Client: The target is an RES domain-containing protein from Chitinimonas.

Target sequence: MQAWRICDARYANDLSGSGAAIYGGRWNPIGTPAVYAALNPATAALETFAHLGNHDKQLRVLVTLALPDNPRLYTETSAADLPAGWDSLPAGPASMGHGDRFLQSGMHLGLVLPSILVPEARNIVLNPRHPAFAQITFVQTRPFTFDARLYGKSRAG

Starting binder: QREERRELRRKLEKIEDLLEEFLKEFEENGDDDDEALEEFLRKQAAIMTGGDDDKPPYSPPDFGFDFDGAGLENPRETAEHMRETFEYRLERLE

A model of the two together, with the target as the first chain:
């Protein structure tokens, strides 16, 4: 099965999970490596766009990953089964703790989760320390830019 | 295990001190400063990696770590949220 990341071109080949370990994320505490991806490329684009801030000049790539097909490598938590507050803005202890339990258990390669932006969509958190992580391969890396119509017309200084 | 937790604790304590200095400068200057936040994040990355200069610096636009959208749009809010994240992790290292 495939997963997608949109990231800075400088990190296109970096699957170490070091960025997540340095800064923490919704599903991982600081110090714990994790690799975030979307199970749909449009979801990856939407979530990246929601985070742009002042970095709209960043050179981005769309990375397509091939994940091993064995369903026993994955676990999924639906929105109904997630702890209350998992979808908070900013991210809080509920989602971080849930992801940390997955990462520390070492039982699965990937945790499949709803997107807070589009709850019908699925994201995946991959555990770089799981033995099956070595089976992940790069399918494609290509330049990615957002369509100019997404930025709106209110850019006048 | 125990050594790894102690090392992470030391790193987080250093980063927390650095973050407090950064936040004080924000209060004194009264402005959001993207360059100051980026410098703090580079220092945080250096502490977490043990000063490995061979790696490119990580930056906030790599929020691919959280595809679900953090909702934090300015440097002060980002830094204050990071303090909470450090405290969360420190509590779990006991």
């Amino acid at each position: 099965m495939q997963a997608w990341r949109i990231c800075d071109a400088r990190y296109a080949n970096d699957l170490s999970g070091s960025g997540a370990a340095i800064y923490g994320g919704r599903w991982n505490p600081i110090g714990t490596p994790a690799v975030y991806a979307a199970l749909n490329p449009a979801t990856a684009a939407l979530e990246t766009f929601a985070h742009l801030g002042n970095h709209d000049k960043q050179l981005r790539v769309l990375v397509t990953l091939a994940l091993p097909d064995n369903p026993r490598l994955y676990t999924e938590t639906s929105a109904a089964d997630l702890p209350a507050g998992w979808d908070s803005l900013p991210a809080g202890p509920a989602s971080m703790g849930h992801g940390d339990r997955f990462l520390q258990s070492g039982m699965h390669l990937g945790l499949v989760l709803p997107s807070i932006l589009v709850p019908e969509a699925r994201n995946i958190v991959l555990n770089p320390r799981h033995p099956a992580f070595a089976q992940i391969t790069f399918v494609q890396t290509r330049p990615f830019t957002f369509d100019a119509r997404l930025y709106g017309k209110s850019r006048a200084g | 295990q125990r050594e790894e937790r102690r090392e992470l604790r030391r790193k987080l304590e250093k980063i927390e001190d650095l973050l407090e200095e950064f936040l004080k400068e924000f209060e004194e200057n009264g402005d959001d400063d993207d360059e100051a936040l980026e410098e703090f994040l580079r220092k945080q990355a250096a502490i977490m990696t043990g000063g490995d200069d061979d790696k490119p610096p990580y930056s906030p636009p790599d929020f691919g770590f959280d595809f679900d959208g953090a909702g934090l749009e300015n440097p002060r809010e980002t830094a204050e949220h990071m303090r909470e994240t450090f405290e969360y992790r420190l509590e779990r290292l006991e």

Consultant: Every structure and outcome here is a computed prediction, with no experimental confirmation.

Client: The first trial is E84S, in the binder's third helix, where E84 has no stable contact with the target. Is binding increased, decreased or unchanged?

Consultant: Increased, by prediction. S84 hydrogen-bonds to the backbone of target A91, and the binder shifts, bringing its T49 against target I22 and its F63 against target Y23. A short hydroxyl side chain probably suits this stretch of backbone better than a long acidic one. This design becomes the template, the best so far and the base for further mutations.

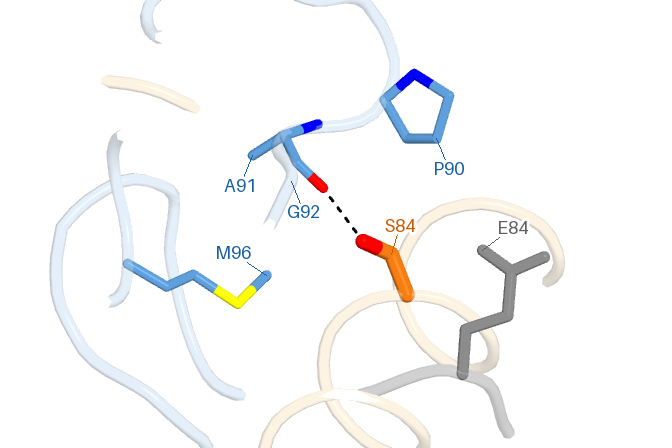
E84S, with the old side chain gray, the new one orange, and target P90, A91, G92 and M96 blue. Throughout, dashed lines are the polar contacts of just the one model drawn; the text counts only contacts that most of the models share.

Client: Next come L41E, Q44I, Y58R and F67R. In helix 2, L41 and Q44 lie against target Y23. In the loop, Y58 contacts target Y11, D14 and I22, and F67 meets target A37, A38 and E47. Do these mutations hurt?

Consultant: Yes, predicted binding falls sharply, so the template stays. The binder shifts, E41 keeps only a backbone hydrogen bond to target Y23, R58 grazes target Y11, and R67 moves to target H51. Putting charges in place of three large packing residues may be the cause, but no single mutation can be blamed.

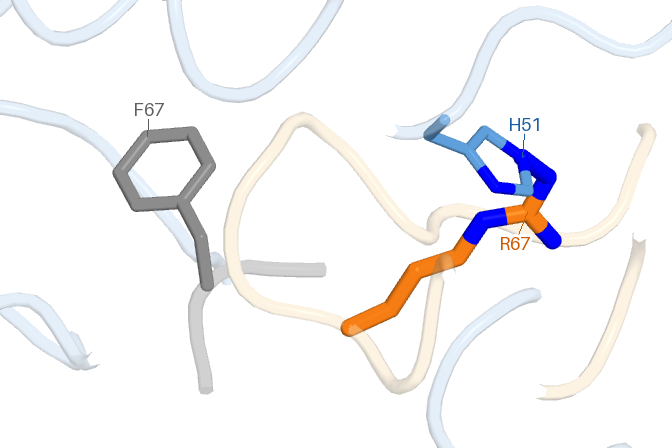
F67R beside target H51, with the old binder laid onto the new pose.

Client: How does a variant with D62A, F65I, E77Q and F86V compare with the template? Loop residue D62 only brushes target D8 and Q58, as F65 does target Y36. E77 and F86, in helix 3, have no steady partners.

Consultant: It is predicted to outperform the template, and replaces it. A62 rests on target L52 and H55 and forms a backbone hydrogen bond with target H51. I65 fits against target Y36, A37, A38 and E47, Q77 reaches target P90, and V86 meets target I30. Better packing plausibly explains the gain, though the credit cannot be divided.

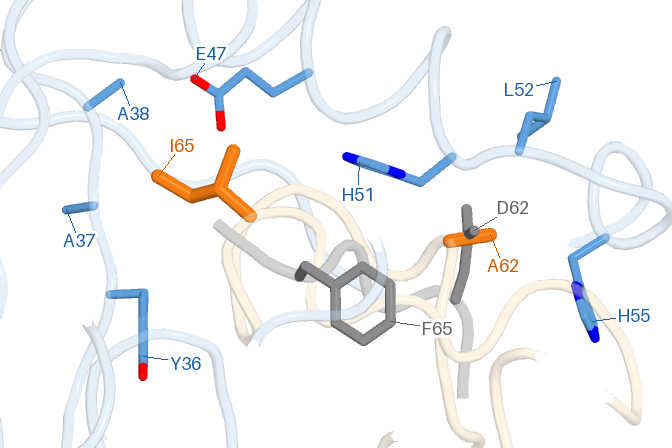
F65I and D62A near target Y36, E47, H51 and L52, with the old binder overlaid.

Client: Characterise the effect of F63Y. This loop phenylalanine leans on target Q58.

Consultant: Neutral: modelled binding is about the same. Y63 only skims target L52 and Q58, so the added hydroxyl seems to find no useful partner. The template keeps F63.

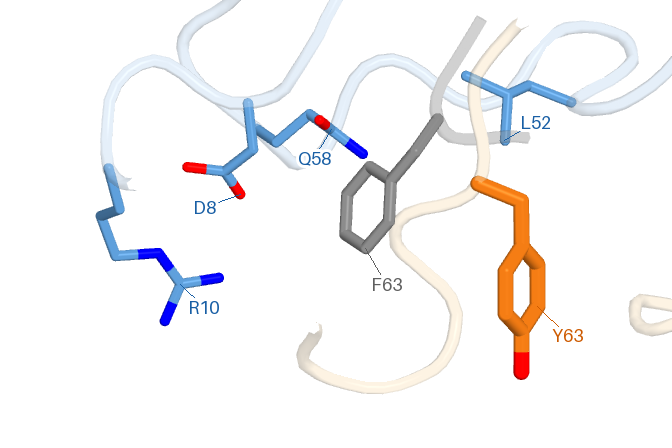
F63Y with target D8, R10, L52 and Q58.

Client: Are D34N, P56A, A62G and A70Y worth it? D34, in helix 2, hydrogen-bonds to target N54. In the loop, P56 touches target Y11, while A62 and A70 make backbone bonds with target H51 and A91, respectively.

Consultant: Not for binding; no change is expected, and none is kept. All four positions lose most or all of their contact, while binder E73 picks up target G53. The contacts do not explain why this costs so little.

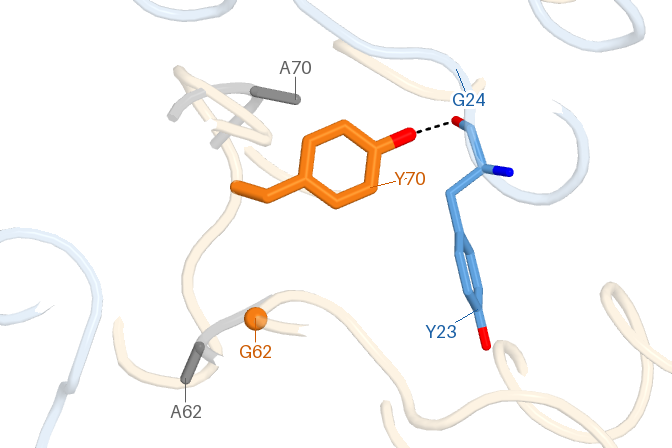
A70Y and A62G with target Y23 and G24, the old binder overlaid.

Client: Classify P61L, E73A, V86L and R89S. In the loop, P61 grazes target H51 and E73 hydrogen-bonds to it. In helix 3, V86 and R89 lie on target I30, and R89 bonds to that residue's backbone and to target T32.

Consultant: Predicted binding is essentially unchanged, so the template stands. In a shifted pose, L61 remains peripheral and A73 still touches target H51. L86 and S89 both meet target I30, and serine retains the bond to its backbone, which may cushion the loss of arginine.

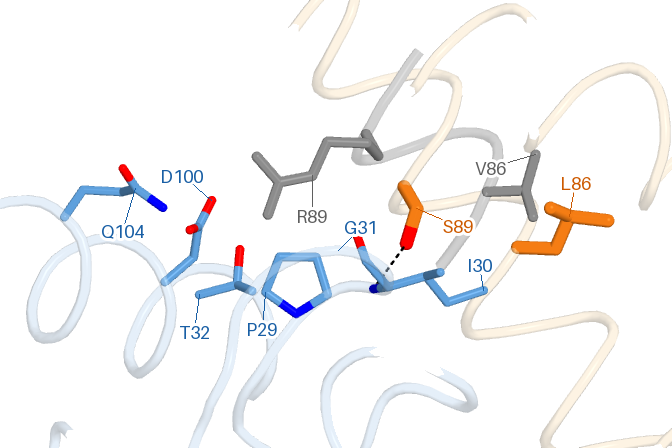
R89S and V86L with target P29, I30, G31 and T32.

Client: Do L41V, P60D, I65V and M82K hurt? L41 and loop residue P60 rest on target Y23, I65 sits by target Y36 and E47, and M82 in helix 3 brushes target Y23 and I30.

Consultant: No, computed binding hardly moves, and the template is retained. The binder repositions, with V41 still on target Y23 and V65 nearly out of contact. D60 and K82 hydrogen-bond to the target backbone at D8 and Y23, respectively, perhaps offsetting the lost packing.

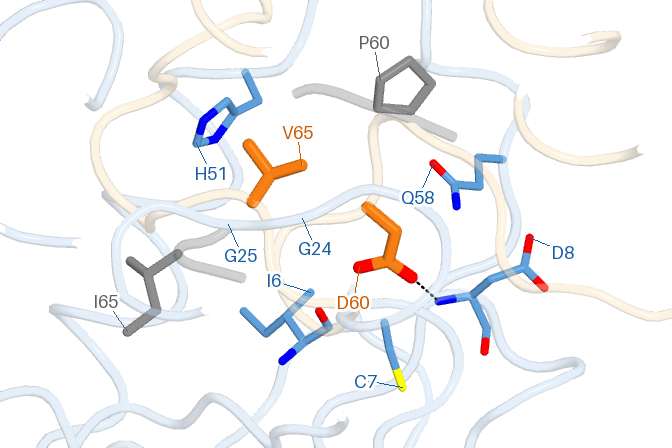
I65V and P60D with target C7, D8, G24 and H51, the old binder overlaid.

Client: How does F67G compare? In this template, F67 covers target G19, A20, Y23 and G25, and its backbone bonds to that of target R26.

Consultant: It closely matches the template in predicted affinity and is not adopted. G67 makes no lasting contact, but binder P61 now covers target G19 and A20. The loop can apparently rearrange to compensate for the missing ring.

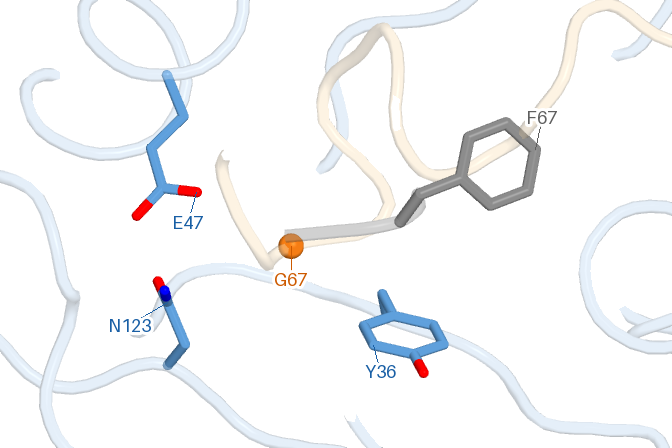
F67G with target Y36, E47 and N123, the old binder overlaid.

Client: Characterise Q44I, Y58R, H81F and R89K. Each original residue makes hydrogen bonds: Q44 to target I22, Y58 to target D14, H81 in helix 3 to target Y23 and G24, and R89 to target I30 and T32.

Consultant: Neutral in the prediction, leaving the template as it is. I44 and F81 keep some packing but lose their hydrogen bonds. R58 forms a salt bridge with target D14, and K89 still lies on target P29 and I30 and bonds to T32. Both seem to be workable substitutes in this setting.

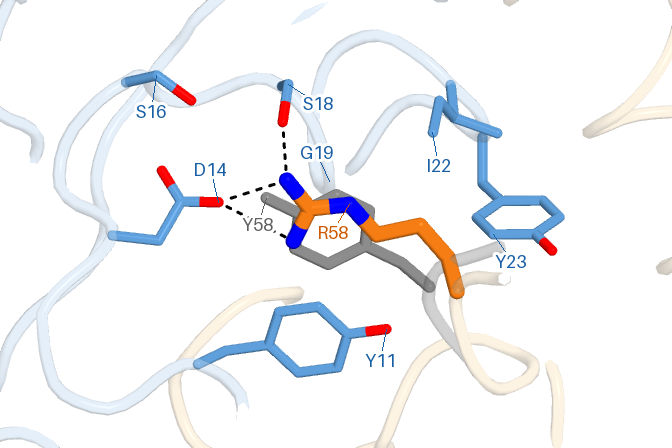
Y58R among target Y11, D14, I22 and Y23.

Client: What about T49L, F67I, H81R and T85V: worth it? T49 in helix 2 touches target I22, and F67 and H81 contact target Y23 and G25. T85 in helix 3 meets target M96 and bonds to the backbone of target I30.

Consultant: Probably not; binding is predicted to fall, so they are dropped. The pose changes, with L49 staying on target I22, I67 nearly detaching and R81 moving to target P90. V85 still packs but has no hydroxyl to donate a bond. Since removing the F67 ring alone is tolerated, the lost helix 3 hydrogen bonds are plausible contributors.

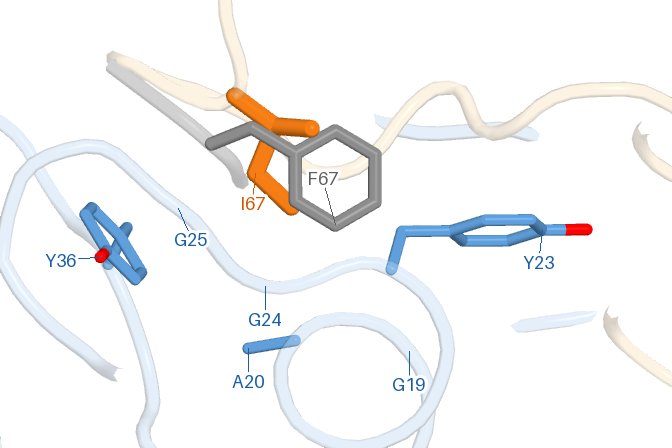
F67I with target G19, A20, Y23, G24 and G25.

Client: Does Y88N increase binding, decrease it or leave it unchanged? Y88, in helix 3, spreads over target P29, M96 and G97 and hydrogen-bonds to target D100.

Consultant: It is modelled as about unchanged, and Y88 stays. N88 holds no steady contact, but the binder settles differently, placing its L8 on target G31 and its A45 on target I22. Those gains may make up for the ring.

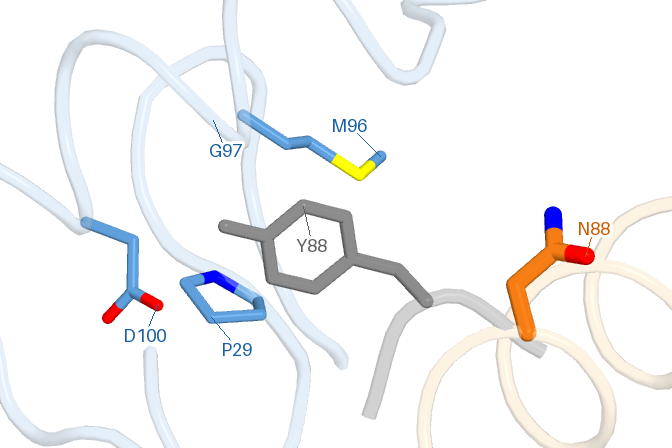
Y88N with target P29, M96, G97 and D100.

Client: Is there any harm in F63N, F67L, A70V and M82F? F63 touches target Q58, F67 and A70 share target G25, and M82 has only faint contact with target Y23 and I30.

Consultant: No, predicted binding is much the same, so the template holds. N63 hydrogen-bonds to target R5, L67 moves to target Y36, A37 and E47, and F82 settles on target Y23 and I30. V70 disengages and other packing on target Y23 is lost, so gains and losses may cancel.

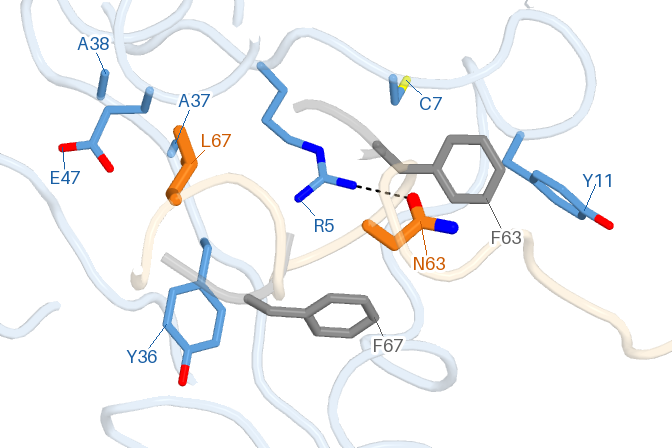
F67L and F63N with target R5, Y36, A37 and E47, the old binder overlaid.

Client: How do Y58R, A62D, I65F and R89K measure up? Y58 spans target Y11, D14 and Y23, and A62 meets target H51 and L52. I65 lies by target Y36, and R89 holds target I30 and T32.

Consultant: Their computed affinity is close to the template's, and they are not carried forward. R58 again pairs with target D14, K89 keeps the bond to target T32, and F65 occupies much the same patch as isoleucine. D62 bonds to target Q58, possibly balancing its nearness to the like-charged target D8.

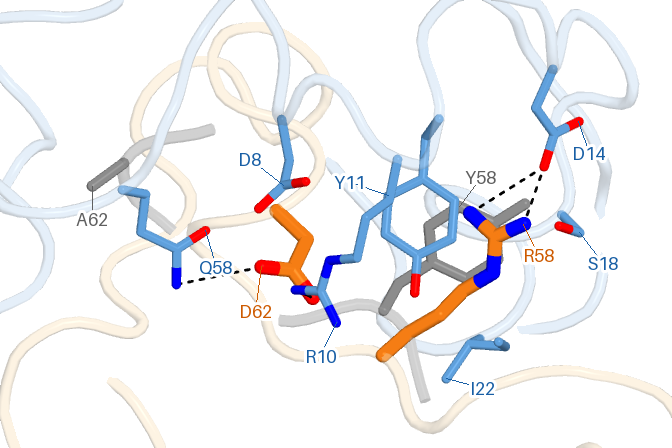
Y58R and A62D with target D8, Y11, D14 and Q58.

Client: Characterise R89H alone. The arginine lies along target P29 and I30, bonding to the I30 backbone and to T32.

Consultant: Unfavourable: predicted binding suffers, and R89 stays. H89 scarcely reaches those three residues, and binder V86 loses target I30. Lysine and serine, tolerated alongside other mutations, each keep packing and one of the hydrogen bonds. Histidine keeps neither bond, which suggests poor ring geometry more than a simple lack of length or charge.

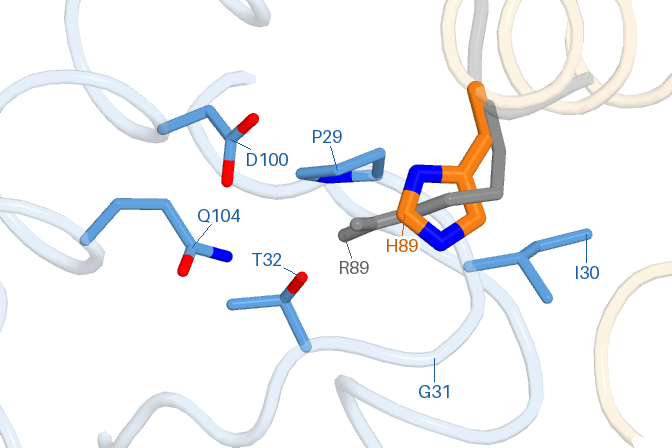
R89H with target P29, I30, G31 and T32.

Client: Would A62S, D66S, T85N and V86A pay off? A62 bonds to target H51, loop residue D66 forms a salt bridge with target R5, and T85 and V86 sit on target I30.

Consultant: Probably not; weaker binding is expected, so the template remains. N85 bonds to the target backbone at G25, N28 and I30, but S62, S66 and A86 make only glancing contact. Losing the salt bridge and nonpolar packing may outweigh the added hydrogen bonds.

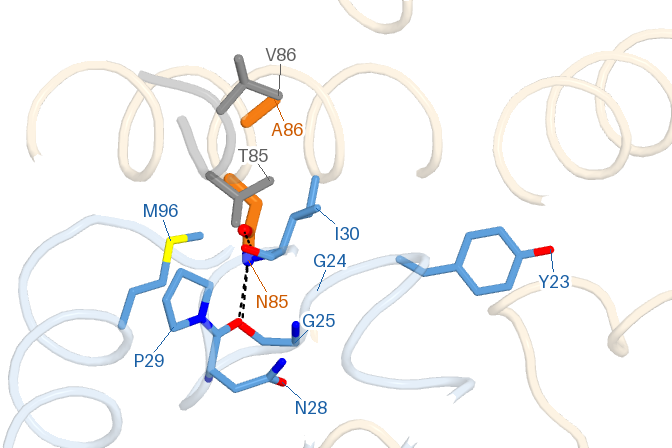
T85N and V86A with target G25, N28, P29, I30 and M96.

Client: Classify M48A, F67Y, E73Y and E80D. M48 in helix 2 bridges target I22 and I30, and F67 lies by target Y23. E73 bonds to target H51, and E80 in helix 3 touches target P90.

Consultant: Predicted binding is decreased, and these are set aside. A48 keeps target I22 but loses I30, and Y67 moves to target Y36 and E47. Y73 lies along target H51 to G53, while D80 stays on target P90. The broken methionine bridge or the rearranged loop could be responsible; this trial cannot separate them.

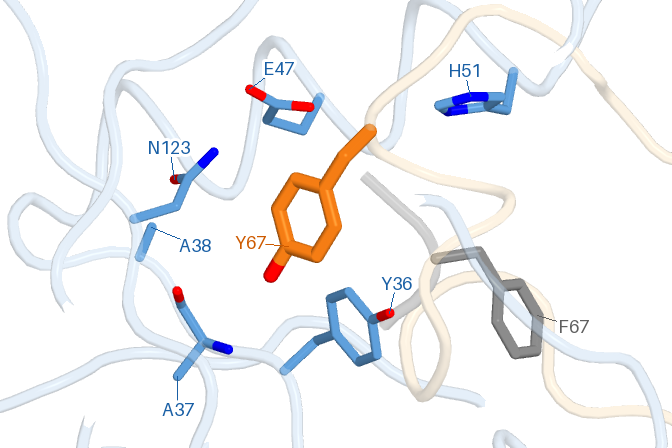
F67Y with target Y36, E47 and H51, the old binder overlaid.

Client: Does A62D hurt on its own? A62 has its backbone bond to target H51 and rests on target L52 and H55.

Consultant: No, modelled binding is essentially unchanged, and the template keeps alanine. D62 only brushes target C7, D8 and Q58. This restores the starting residue, so the third trial's gain probably does not depend on D62A.

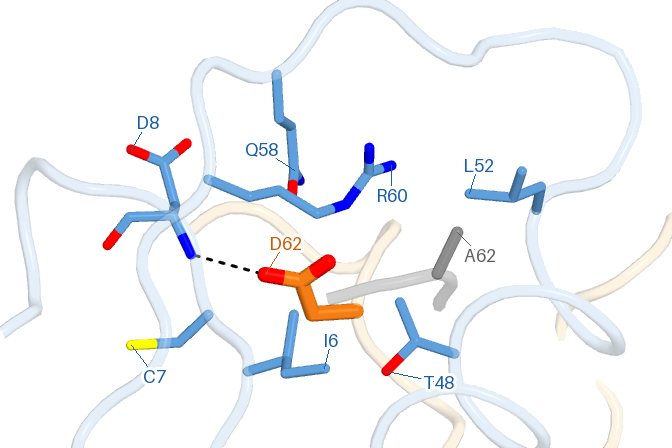
A62D with target C7, D8, L52 and Q58.

Client: Which design is best overall?

Consultant: The template from the third trial, carrying E84S, D62A, F65I, E77Q and F86V. It is predicted to bind far better than the starting design, with a confidently modelled interface.

Final binder: QREERRELRRKLEKIEDLLEEFLKEFEENGDDDDEALEEFLRKQAAIMTGGDDDKPPYSPPAFGIDFDGAGLENPRQTAEHMRSTVEYRLERLE

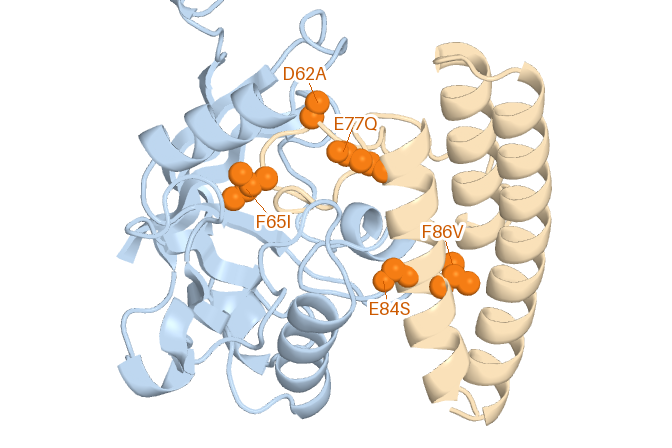
The final complex, with the target pale blue, the binder pale orange and the side chains that differ from the start as orange spheres.

Client: What does this target want from a binder?

Consultant: The predictions favour nonpolar cover over target I22, Y23 and I30, supplied by binder L41, M48 and V86, together with hydrogen bonds from helix 3 to the target backbone, supplied by H81, T85 and R89. The clearest evidence comes from single mutations: small, neutral serine beats glutamate at binder position 84, and arginine beats histidine at 89, where a side chain that can bond to target I30 or T32 appears to matter.

The binder's loop is more forgiving. The best design places Y58 by target Y11 and D14, hydrophobic I65 by target Y36, and acidic D66 by target R5. Yet extensive contact need not make a residue essential, since binder F67, like Y88 in helix 3, can lose its ring at little predicted cost.

The predictions argue against histidine at binder position 89 and, most strongly, against the combination that puts charges at 41, 58 and 67. More tentatively, because these mutations come in groups, they disfavour trimming 48 or 86 to alanine, removing the charge at 66, or giving up the hydrogen bonds at 81 and 85 together.